# Mutating an antibody against a fungal ketoreductase domain protein

The target is a ketoreductase (KR) domain-containing protein from Fusarium oxysporum.

Target sequence: MSSYVISGVSRGIGFELLRQLSENPANSVFGLVRNKAAVETKVAAEIGRSNIYIIQADTTDPDALKKAAQVVSEKTNGTLDYIIA

Starting antibody Fv, numbered sequentially along each chain: VH: QVQLVQSGGGVVQPRRSLRLSCAASGFTFSHYLMHWVRQAPGKGLEWVAVISGDGDDKYYADSVKGRFTVSRDNSKNTLYLQMNSLRAEDTSVYYCARGFFYAGPGSSVTSYFDTWGQGTLVTVSS VL: QPVLTQPPSASGSPGQRVTISCSGSSSNTGGLYINWYQQLPGTAPKLLIYSNNNRPSGVPDRFSGSKSGTSASLAISGLQSEDEAVYYCAAGVSFLGIWFVFGGGTKLTVL

Structure prediction before any mutation:
């Protein structure tokens, strides 16, 4: 089981990473985005996997990053294997 | 069966343009990065360009930046390379390739090329 | 961006084990994931090893890859005449930009 945090997953290469890494259901794949609702709708329509977790985070906002880190910690029991920027 | 079939090569004079095509089948084309890789006669492989599945991100080797444009039409399952201002040193066999990501410890993402087209020769000759 | 250096040639007899090296040009290459491609005469390259040591389906287990620091190796055990080809190592990195590089290639001759 591997866990990944990817920034910038709404489109382009970040979205492709989200799709490919989530193909293994043992992976937990976290995407950091500015607009959670829009990206969750896109992910549900285009990928539709339960091992993807979209987290709203402005990477310039320390409070938002702390909240994102808490969500990841809860899902991974305090472990995180990979961070992708 | 995953397949990439290339077309559009030929002999062209310097400073002219040429467009290469790579038709994909056997997989969901829009889900994959696509690459162009070239090989000058008797020489090694040189990466040229990459485009994301949705077409939003494009990157180029310094040797072709500003002269070549990669694009795709996902409704036609086709990858393109527009080559402008061609030079003699652009003479090569051009391959299209399907990319996969790998992400592991140490933070970097890499792409490897699991399926290649058959290659098409571009000769730039005065 | 790093330079990947390979010996220009290698040789071995049928049944032997041959290794082909791939050396990075700087200390930063220690974090790179090395892929290997086989190019038989007159054909397109074929993926042989990805991400240092992973073998795709359909590649015989006599092909193996390894990496230590800035140096990577492709090993071919039980060498066969059809293994005569050019072998390329390659890397690509997305950090601070997208770039991809191939080694110069190693021509393997089966004696």

All structures and outcomes here come from computer prediction, not measurement, and real binding may differ.

## Heavy Asp56→Gln / Asp57→Tyr

Q: What would you expect heavy Asp56→Gln / Asp57→Tyr to do to binding strength?

A: Probably weaken it greatly. In the starting design, Asp56 forms a salt bridge with target Arg11, and Asp57 hydrogen-bonds to the backbone of target Ile13. The variant has no reliable predicted placement. Removing both negative charges beside an arginine may be the cause.

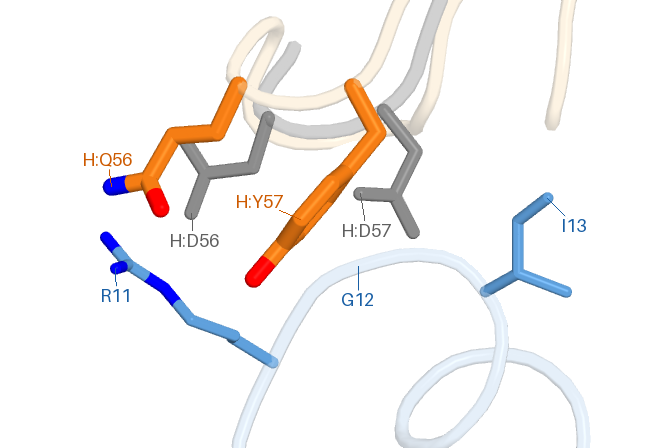
Heavy Asp56→Gln / Asp57→Tyr overlaid on the earlier pose, with old side chains gray, new ones orange and target Arg11, Gly12 and Ile13 blue. The close-ups each come from a single predicted structure, whose polar contacts are dashed; the description keeps to bonds found in a majority of the models.

## Heavy Phe101→Ser / light Ile98→Trp

Q: Would swapping the current lead for heavy Phe101→Ser / light Ile98→Trp improve our hit?

A: No, a predicted setback. Phe101 rests against target Ile13, Glu16, Leu17 and Gln20, while Ile98 only grazes Ile13. The variant's position is uncertain. Serine probably cannot cover that partly greasy helix face, though the bulky tryptophan may also hurt.

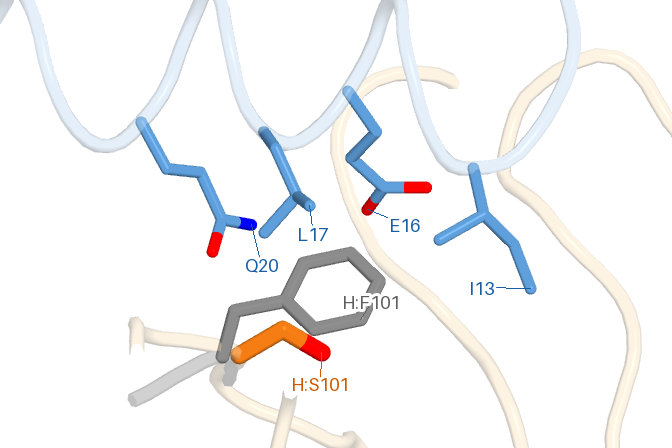
Heavy Phe101→Ser with target Ile13, Glu16, Leu17 and Gln20.

## Heavy Ser30→Asp / Gly104→Asp

Q: After heavy Ser30→Asp / Gly104→Asp, does the antibody attach better?

A: No, about as before in the prediction. Position 30 still brushes target Glu16 but leaves Arg19, and position 104 trades a faint touch on target Tyr82 for one on Tyr4. Neither aspartate finds a firm partner.

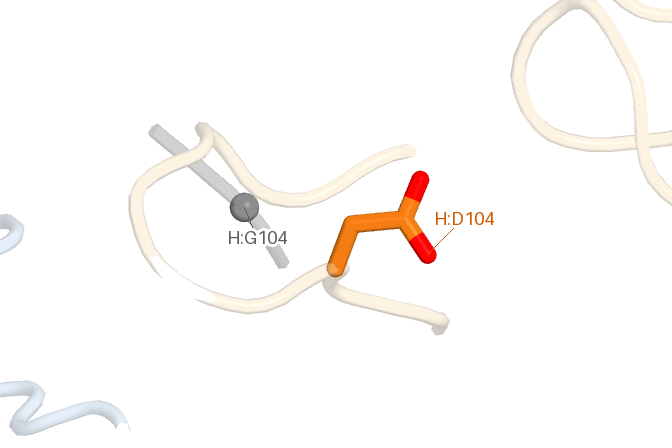
Heavy Gly104→Asp, with the old binder overlaid on the new pose and no target residue near enough to draw.

## Heavy Tyr59→Lys

Q: How should heavy Tyr59→Lys affect binding strength?

A: Probably very little. The tyrosine leans on target Ile13, and the lysine makes no lasting contact. That touch seems dispensable, perhaps because heavy Ser52, Asp57 and Phe101 also cover Ile13.

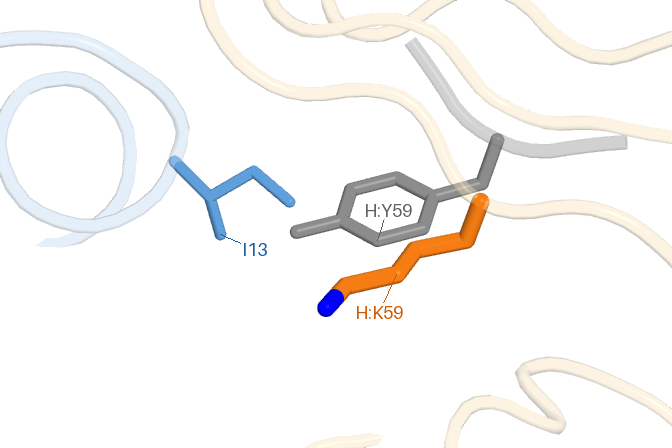
Heavy Tyr59→Lys with target Ile13.

## Heavy Ser52→Gln / Gly104→Gln

Q: Would heavy Ser52→Gln / Gly104→Gln improve on the current lead?

A: No, a large predicted setback. Ser52 fits against target Gly12 and Ile13, Gly104 skims target Tyr82, and the model cannot place the variant with confidence. Position 104 has already tolerated aspartate, so crowding at 52 is the likelier explanation, though unproven.

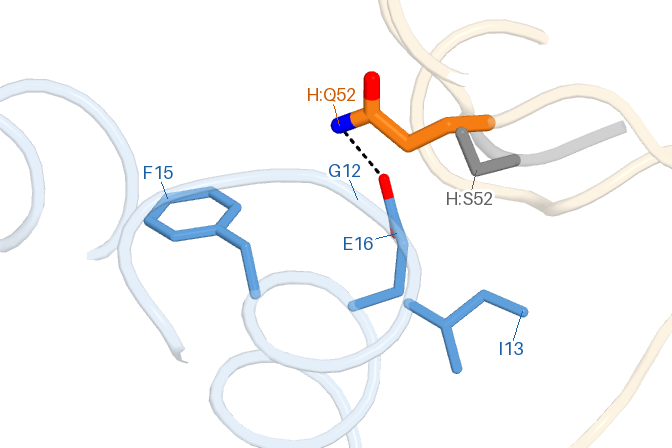
Heavy Ser52→Gln with target Gly12, Ile13, Phe15 and Glu16.

## Heavy Gly104→Lys / light Leu96→Tyr

Q: With heavy Gly104→Lys / light Leu96→Tyr, does the antibody hold the target better?

A: Yes, it is predicted to attach better, and this becomes the current lead. Leu96 has no stable contact, whereas tyrosine reaches target Ile84 and Ala85 and hydrogen-bonds to the Ser7 backbone, using both ring and hydroxyl.

In heavy CDR3, Lys104 and Ser107 gain backbone hydrogen bonds to target Tyr4, and Gly106 gains one to Ser2, so the loop engages a target strand. Heavy Leu33 also settles against target Glu16. The two mutations' contributions cannot be separated.

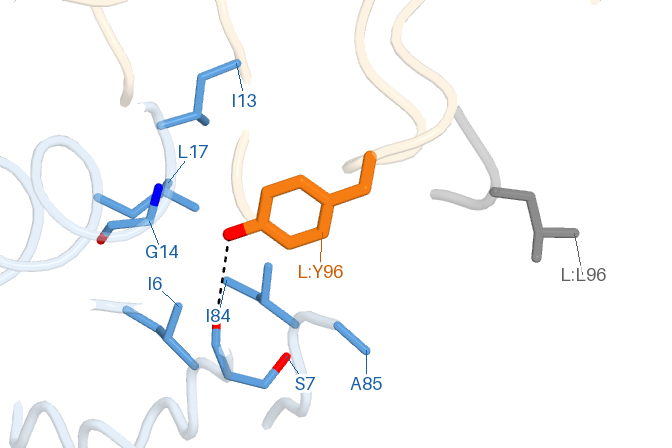
Light Leu96→Tyr with target Ser7, Ile84, Ala85 and their neighbors, the old binder overlaid on the new pose.

## Heavy Asp54→Glu / Pro105→Tyr

Q: What might heavy Asp54→Glu / Pro105→Tyr do to binding?

A: Probably weaken it sharply. Asp54 hydrogen-bonds to the backbone of target Gly12. The longer glutamate instead forms a salt bridge with target Lys42, close to the like-charged Glu46. Tyr105 loses proline's contact with target Ala26, and heavy Lys104 and Gly106 lose backbone bonds to the target's strands. New bonds elsewhere apparently fail to compensate.

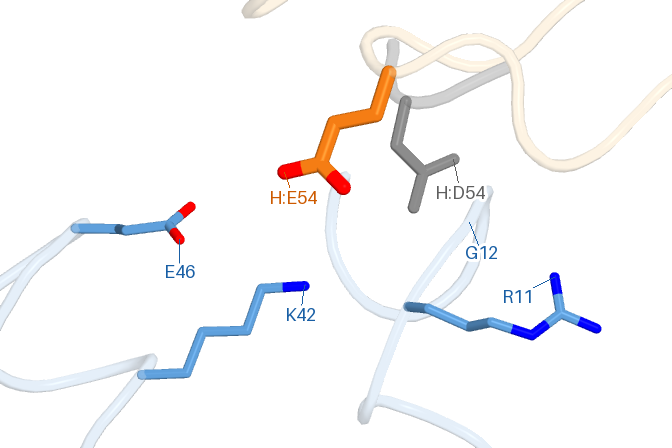
Heavy Asp54→Glu with target Arg11, Gly12, Lys42 and Glu46.

## Heavy Tyr32→Asp

Q: Would switching to heavy Tyr32→Asp improve our hit?

A: No, a major setback in the model. Both residues only brush target Glu16 and Gln20, so direct contacts explain little. Aspartate may repel Glu16, or the ring may support neighboring loops: heavy Lys104 loses its bond to target Tyr4, and heavy Ser108 slips off target Tyr82.

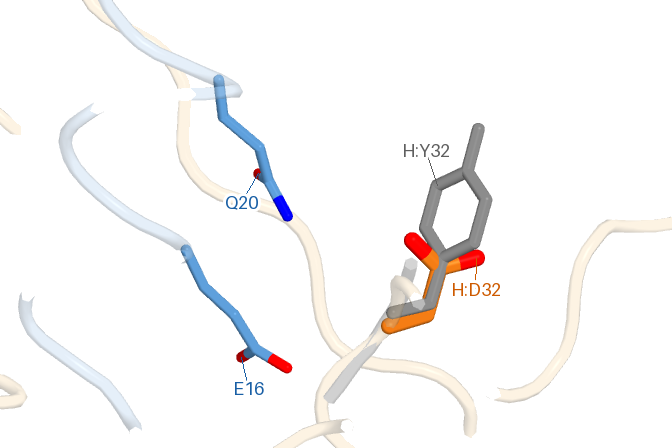
Heavy Tyr32→Asp with target Glu16 and Gln20.

## Heavy Ser107→Asn / Ser108→Glu

Q: Does the antibody attach better after heavy Ser107→Asn / Ser108→Glu?

A: No, it is expected to attach less well. Position 107 keeps its backbone bond to target Tyr82 but loses the one to Tyr4, and Glu108 only skims the Tyr82 that serine nestles against. Light Tyr96 also loses target Ser7 and Ala85. Larger side chains may keep the loop from lying close.

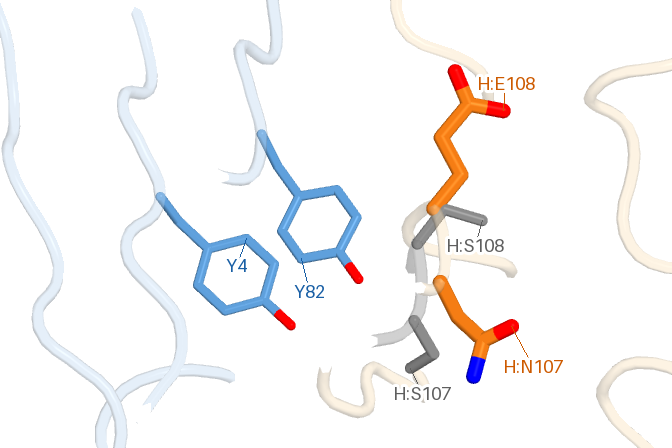
Heavy Ser107→Asn / Ser108→Glu with target Tyr4 and Tyr82.

## Heavy Ala103→Gly

Q: What would you expect from heavy Ala103→Gly?

A: Probably stronger binding, and it becomes the current lead. Alanine's contact with target Tyr4 gives way to a backbone hydrogen bond with target Asn27. Heavy His31 and Tyr32 gain backbone bonds to target Gln20 and Glu16, although heavy Tyr59 and Gly106 lose their holds on target Ile13 and Ser2. Glycine's flexibility may let the loop settle more comfortably.

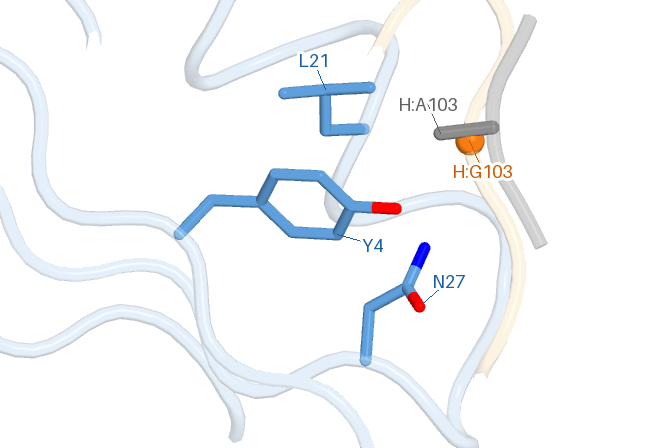
Heavy Ala103→Gly with target Tyr4, Leu21 and Asn27.

## Heavy Ser52→Asp / Tyr102→Ser

Q: Would trading the current lead for heavy Ser52→Asp / Tyr102→Ser help?

A: No, a large predicted setback. Ser52 sits against target Gly12 and Ile13, Tyr102 grazes target Leu21, and no dependable arrangement emerges for the variant. Like glutamine, aspartate may be too large at 52, but neither is tested alone.

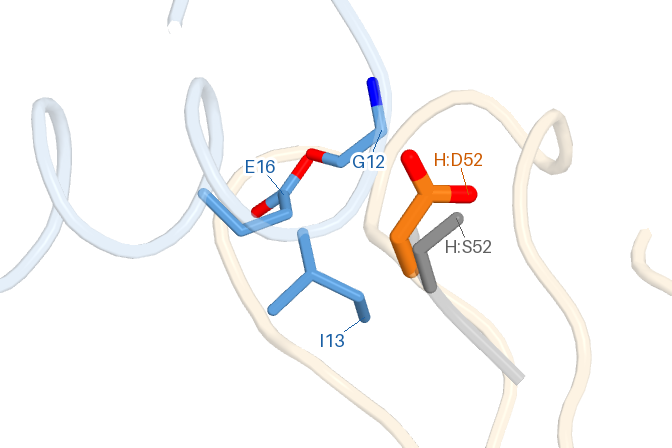
Heavy Ser52→Asp with target Gly12, Ile13 and Glu16.

## Heavy Asp54→Asn

Q: After heavy Asp54→Asn, does the antibody attach better?

A: No, it is predicted to attach far less well. Aspartate bonds to the backbone of target Gly12, and with asparagine the model finds no trustworthy placement. Asparagine keeps the size but drops the charge, and the earlier glutamate does the reverse, suggesting that both matter.

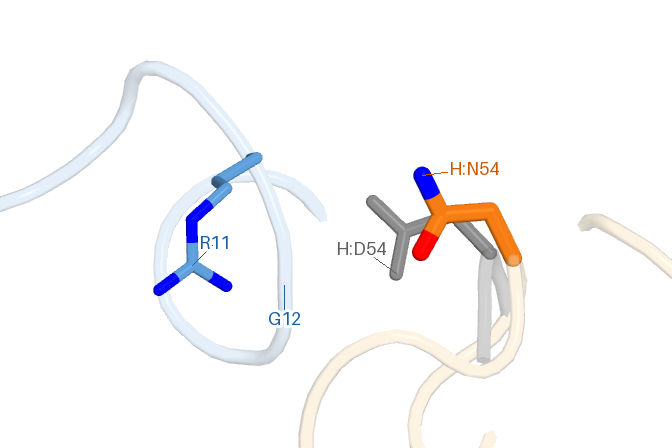
Heavy Asp54→Asn overlaid on the earlier pose, with target Arg11 and Gly12.

## Heavy Leu33→Phe / Tyr102→Thr

Q: How should heavy Leu33→Phe / Tyr102→Thr change binding strength?

A: Probably reduce it greatly. Leu33 lies against target Glu16, Tyr102 lightly touches target Leu21, and the variant's placement is unresolved. Phenylalanine may crowd the helix. Alternatively, since both variants lacking Tyr102 fare badly, that ring may support its own loop.

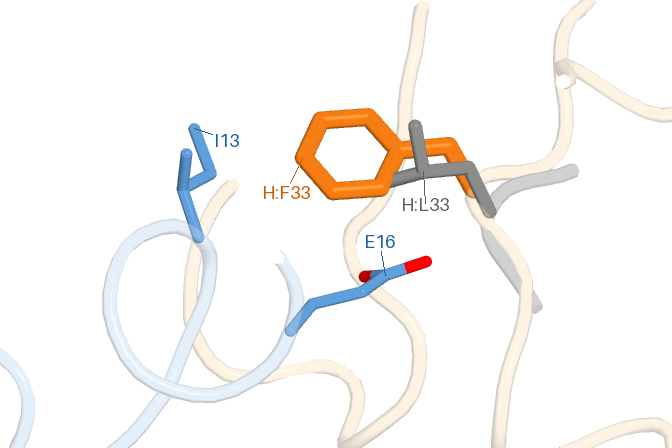
Heavy Leu33→Phe with target Ile13 and Glu16.

## Heavy Asp56→Glu

Q: Would adopting heavy Asp56→Glu improve our hit?

A: No, it is predicted to be a lateral change. Glutamate still rests against target Arg11 but lacks aspartate's salt bridge. That bridge seems inessential, at least while the negative charge remains.

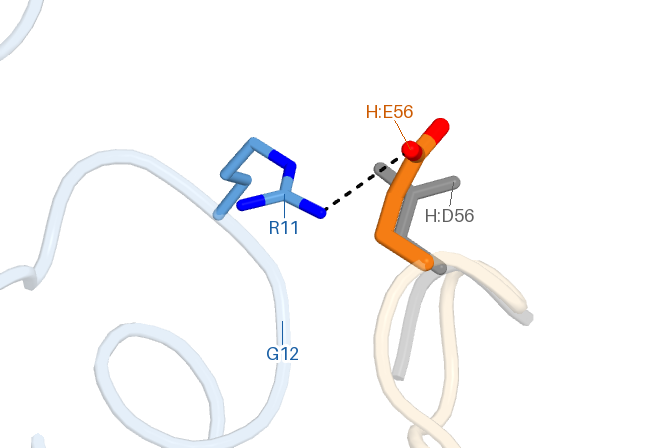
Heavy Asp56→Glu with target Arg11 and Gly12.

## Heavy Gly103→Leu

Q: Does heavy Gly103→Leu make the antibody attach better?

A: No, much less well in the model. Leucine reaches target Leu21 but gives up the backbone bond to target Asn27. Heavy His31 and Tyr32 also lose their bonds to the target helix. Glycine beats both alanine and leucine, suggesting that room or flexibility matters more here than hydrophobic contact.

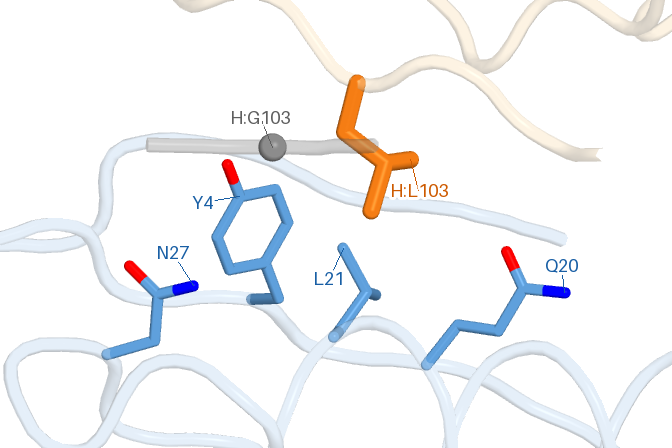
Heavy Gly103→Leu with target Tyr4, Gln20, Leu21 and Asn27.

## Heavy Asp54→Gln / light Tyr96→Arg

Q: What would heavy Asp54→Gln / light Tyr96→Arg do to binding?

A: Probably weaken it severely. Gln54 loses the bond to target Gly12 and only grazes Glu16 and Arg19. Tyr96 bonds to the backbones of target Ser7 and Gly14 and touches Ile13, Leu17, Ile84 and Ala85. Arginine retains only Ser7 and Ala85, and the antibody shifts position. A charged side chain likely suits this greasy patch poorly, though losing Asp54 could suffice.

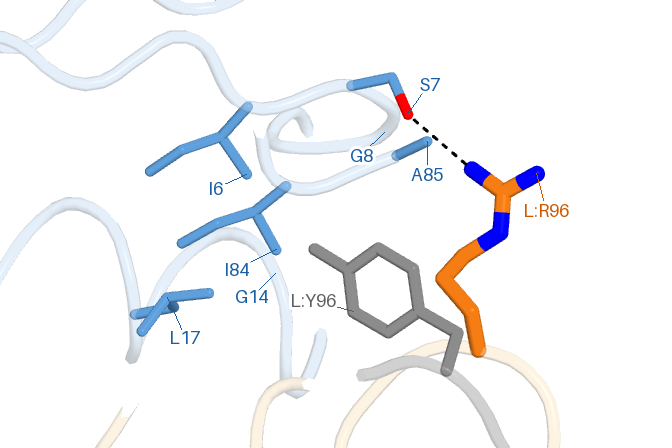
Light Tyr96→Arg with target Ser7, Gly14, Leu17, Ile84 and Ala85.

## Heavy His31→Phe / Phe100→Lys

Q: Would moving to heavy His31→Phe / Phe100→Lys improve our hit?

A: Yes, a predicted improvement, and it becomes the current lead. Phe31 stays against target Arg19 but loses histidine's hydrogen bonds to Arg19 and Gln20. Lys100 only skims Gln20, where phenylalanine makes firm contact. These losses do not explain the gain. An aromatic face can pair well with arginine, but neither mutation is tested alone.

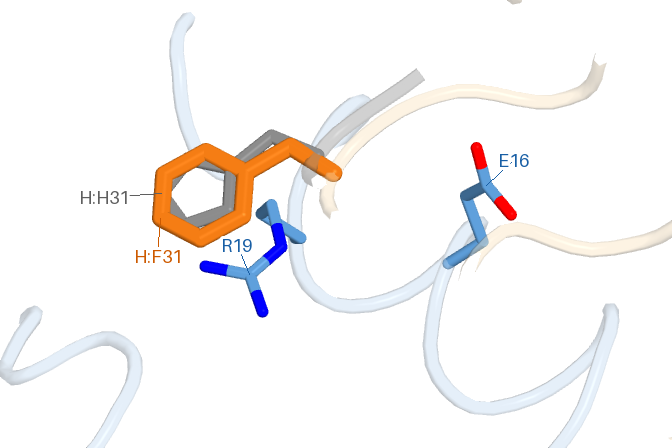
Heavy His31→Phe with target Glu16 and Arg19.

## Heavy Asp57→Met / light Tyr96→Leu

Q: After heavy Asp57→Met / light Tyr96→Leu, does the antibody attach better?

A: No, it is expected to attach far less well. Methionine still touches target Gly12 and Ile13, but loses aspartate's salt bridge to Arg11 and bond to the Ile13 backbone. Leucine keeps none of tyrosine's contacts, and light Phe95 loses target Leu17. Either mutation could account for the drop.

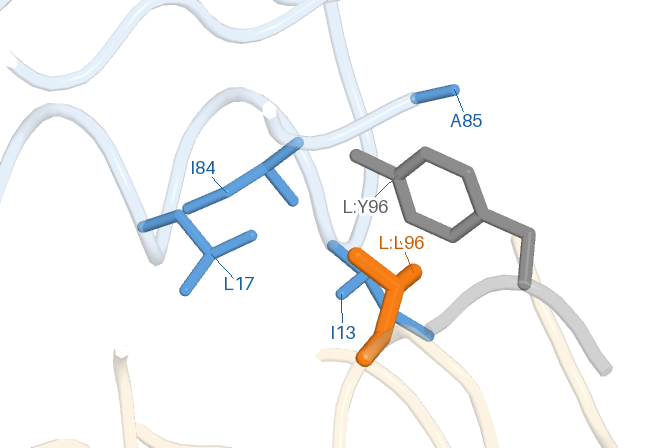
Light Tyr96→Leu with target Ile13, Leu17, Ile84 and Ala85, the old binder overlaid on the new pose.

## The final design

The best design carries heavy His31→Phe / Phe100→Lys / Ala103→Gly / Gly104→Lys and light Leu96→Tyr. It is predicted to bind far better than the starting antibody, with a confidently modelled interface.

Final sequence: VH: QVQLVQSGGGVVQPRRSLRLSCAASGFTFSFYLMHWVRQAPGKGLEWVAVISGDGDDKYYADSVKGRFTVSRDNSKNTLYLQMNSLRAEDTSVYYCARGKFYGKPGSSVTSYFDTWGQGTLVTVSS VL: QPVLTQPPSASGSPGQRVTISCSGSSSNTGGLYINWYQQLPGTAPKLLIYSNNNRPSGVPDRFSGSKSGTSASLAISGLQSEDEAVYYCAAGVSFYGIWFVFGGGTKLTVL

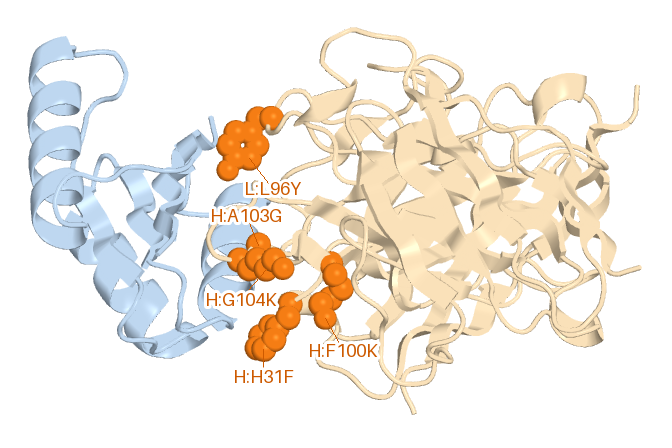
The final complex, with the target pale blue, the binder pale orange and the side chains that differ from the start as orange spheres.

## What this target wants

At target Arg11, Gly12 and Ile13, the predictions favor short, acidic side chains in heavy CDR2. The evidence is clearest for Asp54, and Asp57 looks worth keeping beside a small Ser52. Position 56 accepts either acid, and Tyr59 appears optional.

Along the target helix, they favor aromatic and hydrophobic cover: heavy Phe101 across Ile13, Leu17 and Gln20, heavy Leu33 by Glu16 and, less certainly, heavy Phe31 on Arg19. Light Tyr96 spans the greasy patch around target Leu17 and Ile84 while bonding to nearby backbone.

At target Tyr4, Asn27 and Tyr82, they favor a close-lying heavy CDR3 that bonds through its backbone, with Gly103, Lys104, Pro105 and small serines at 107 and 108.

The predictions argue against bulk at heavy 103, an acid at heavy 32 and replacing heavy Asp54. On the weaker evidence of paired mutations, they also discourage enlarging heavy 52, 107 or 108, or removing the rings at heavy 101, heavy 102 and light 96.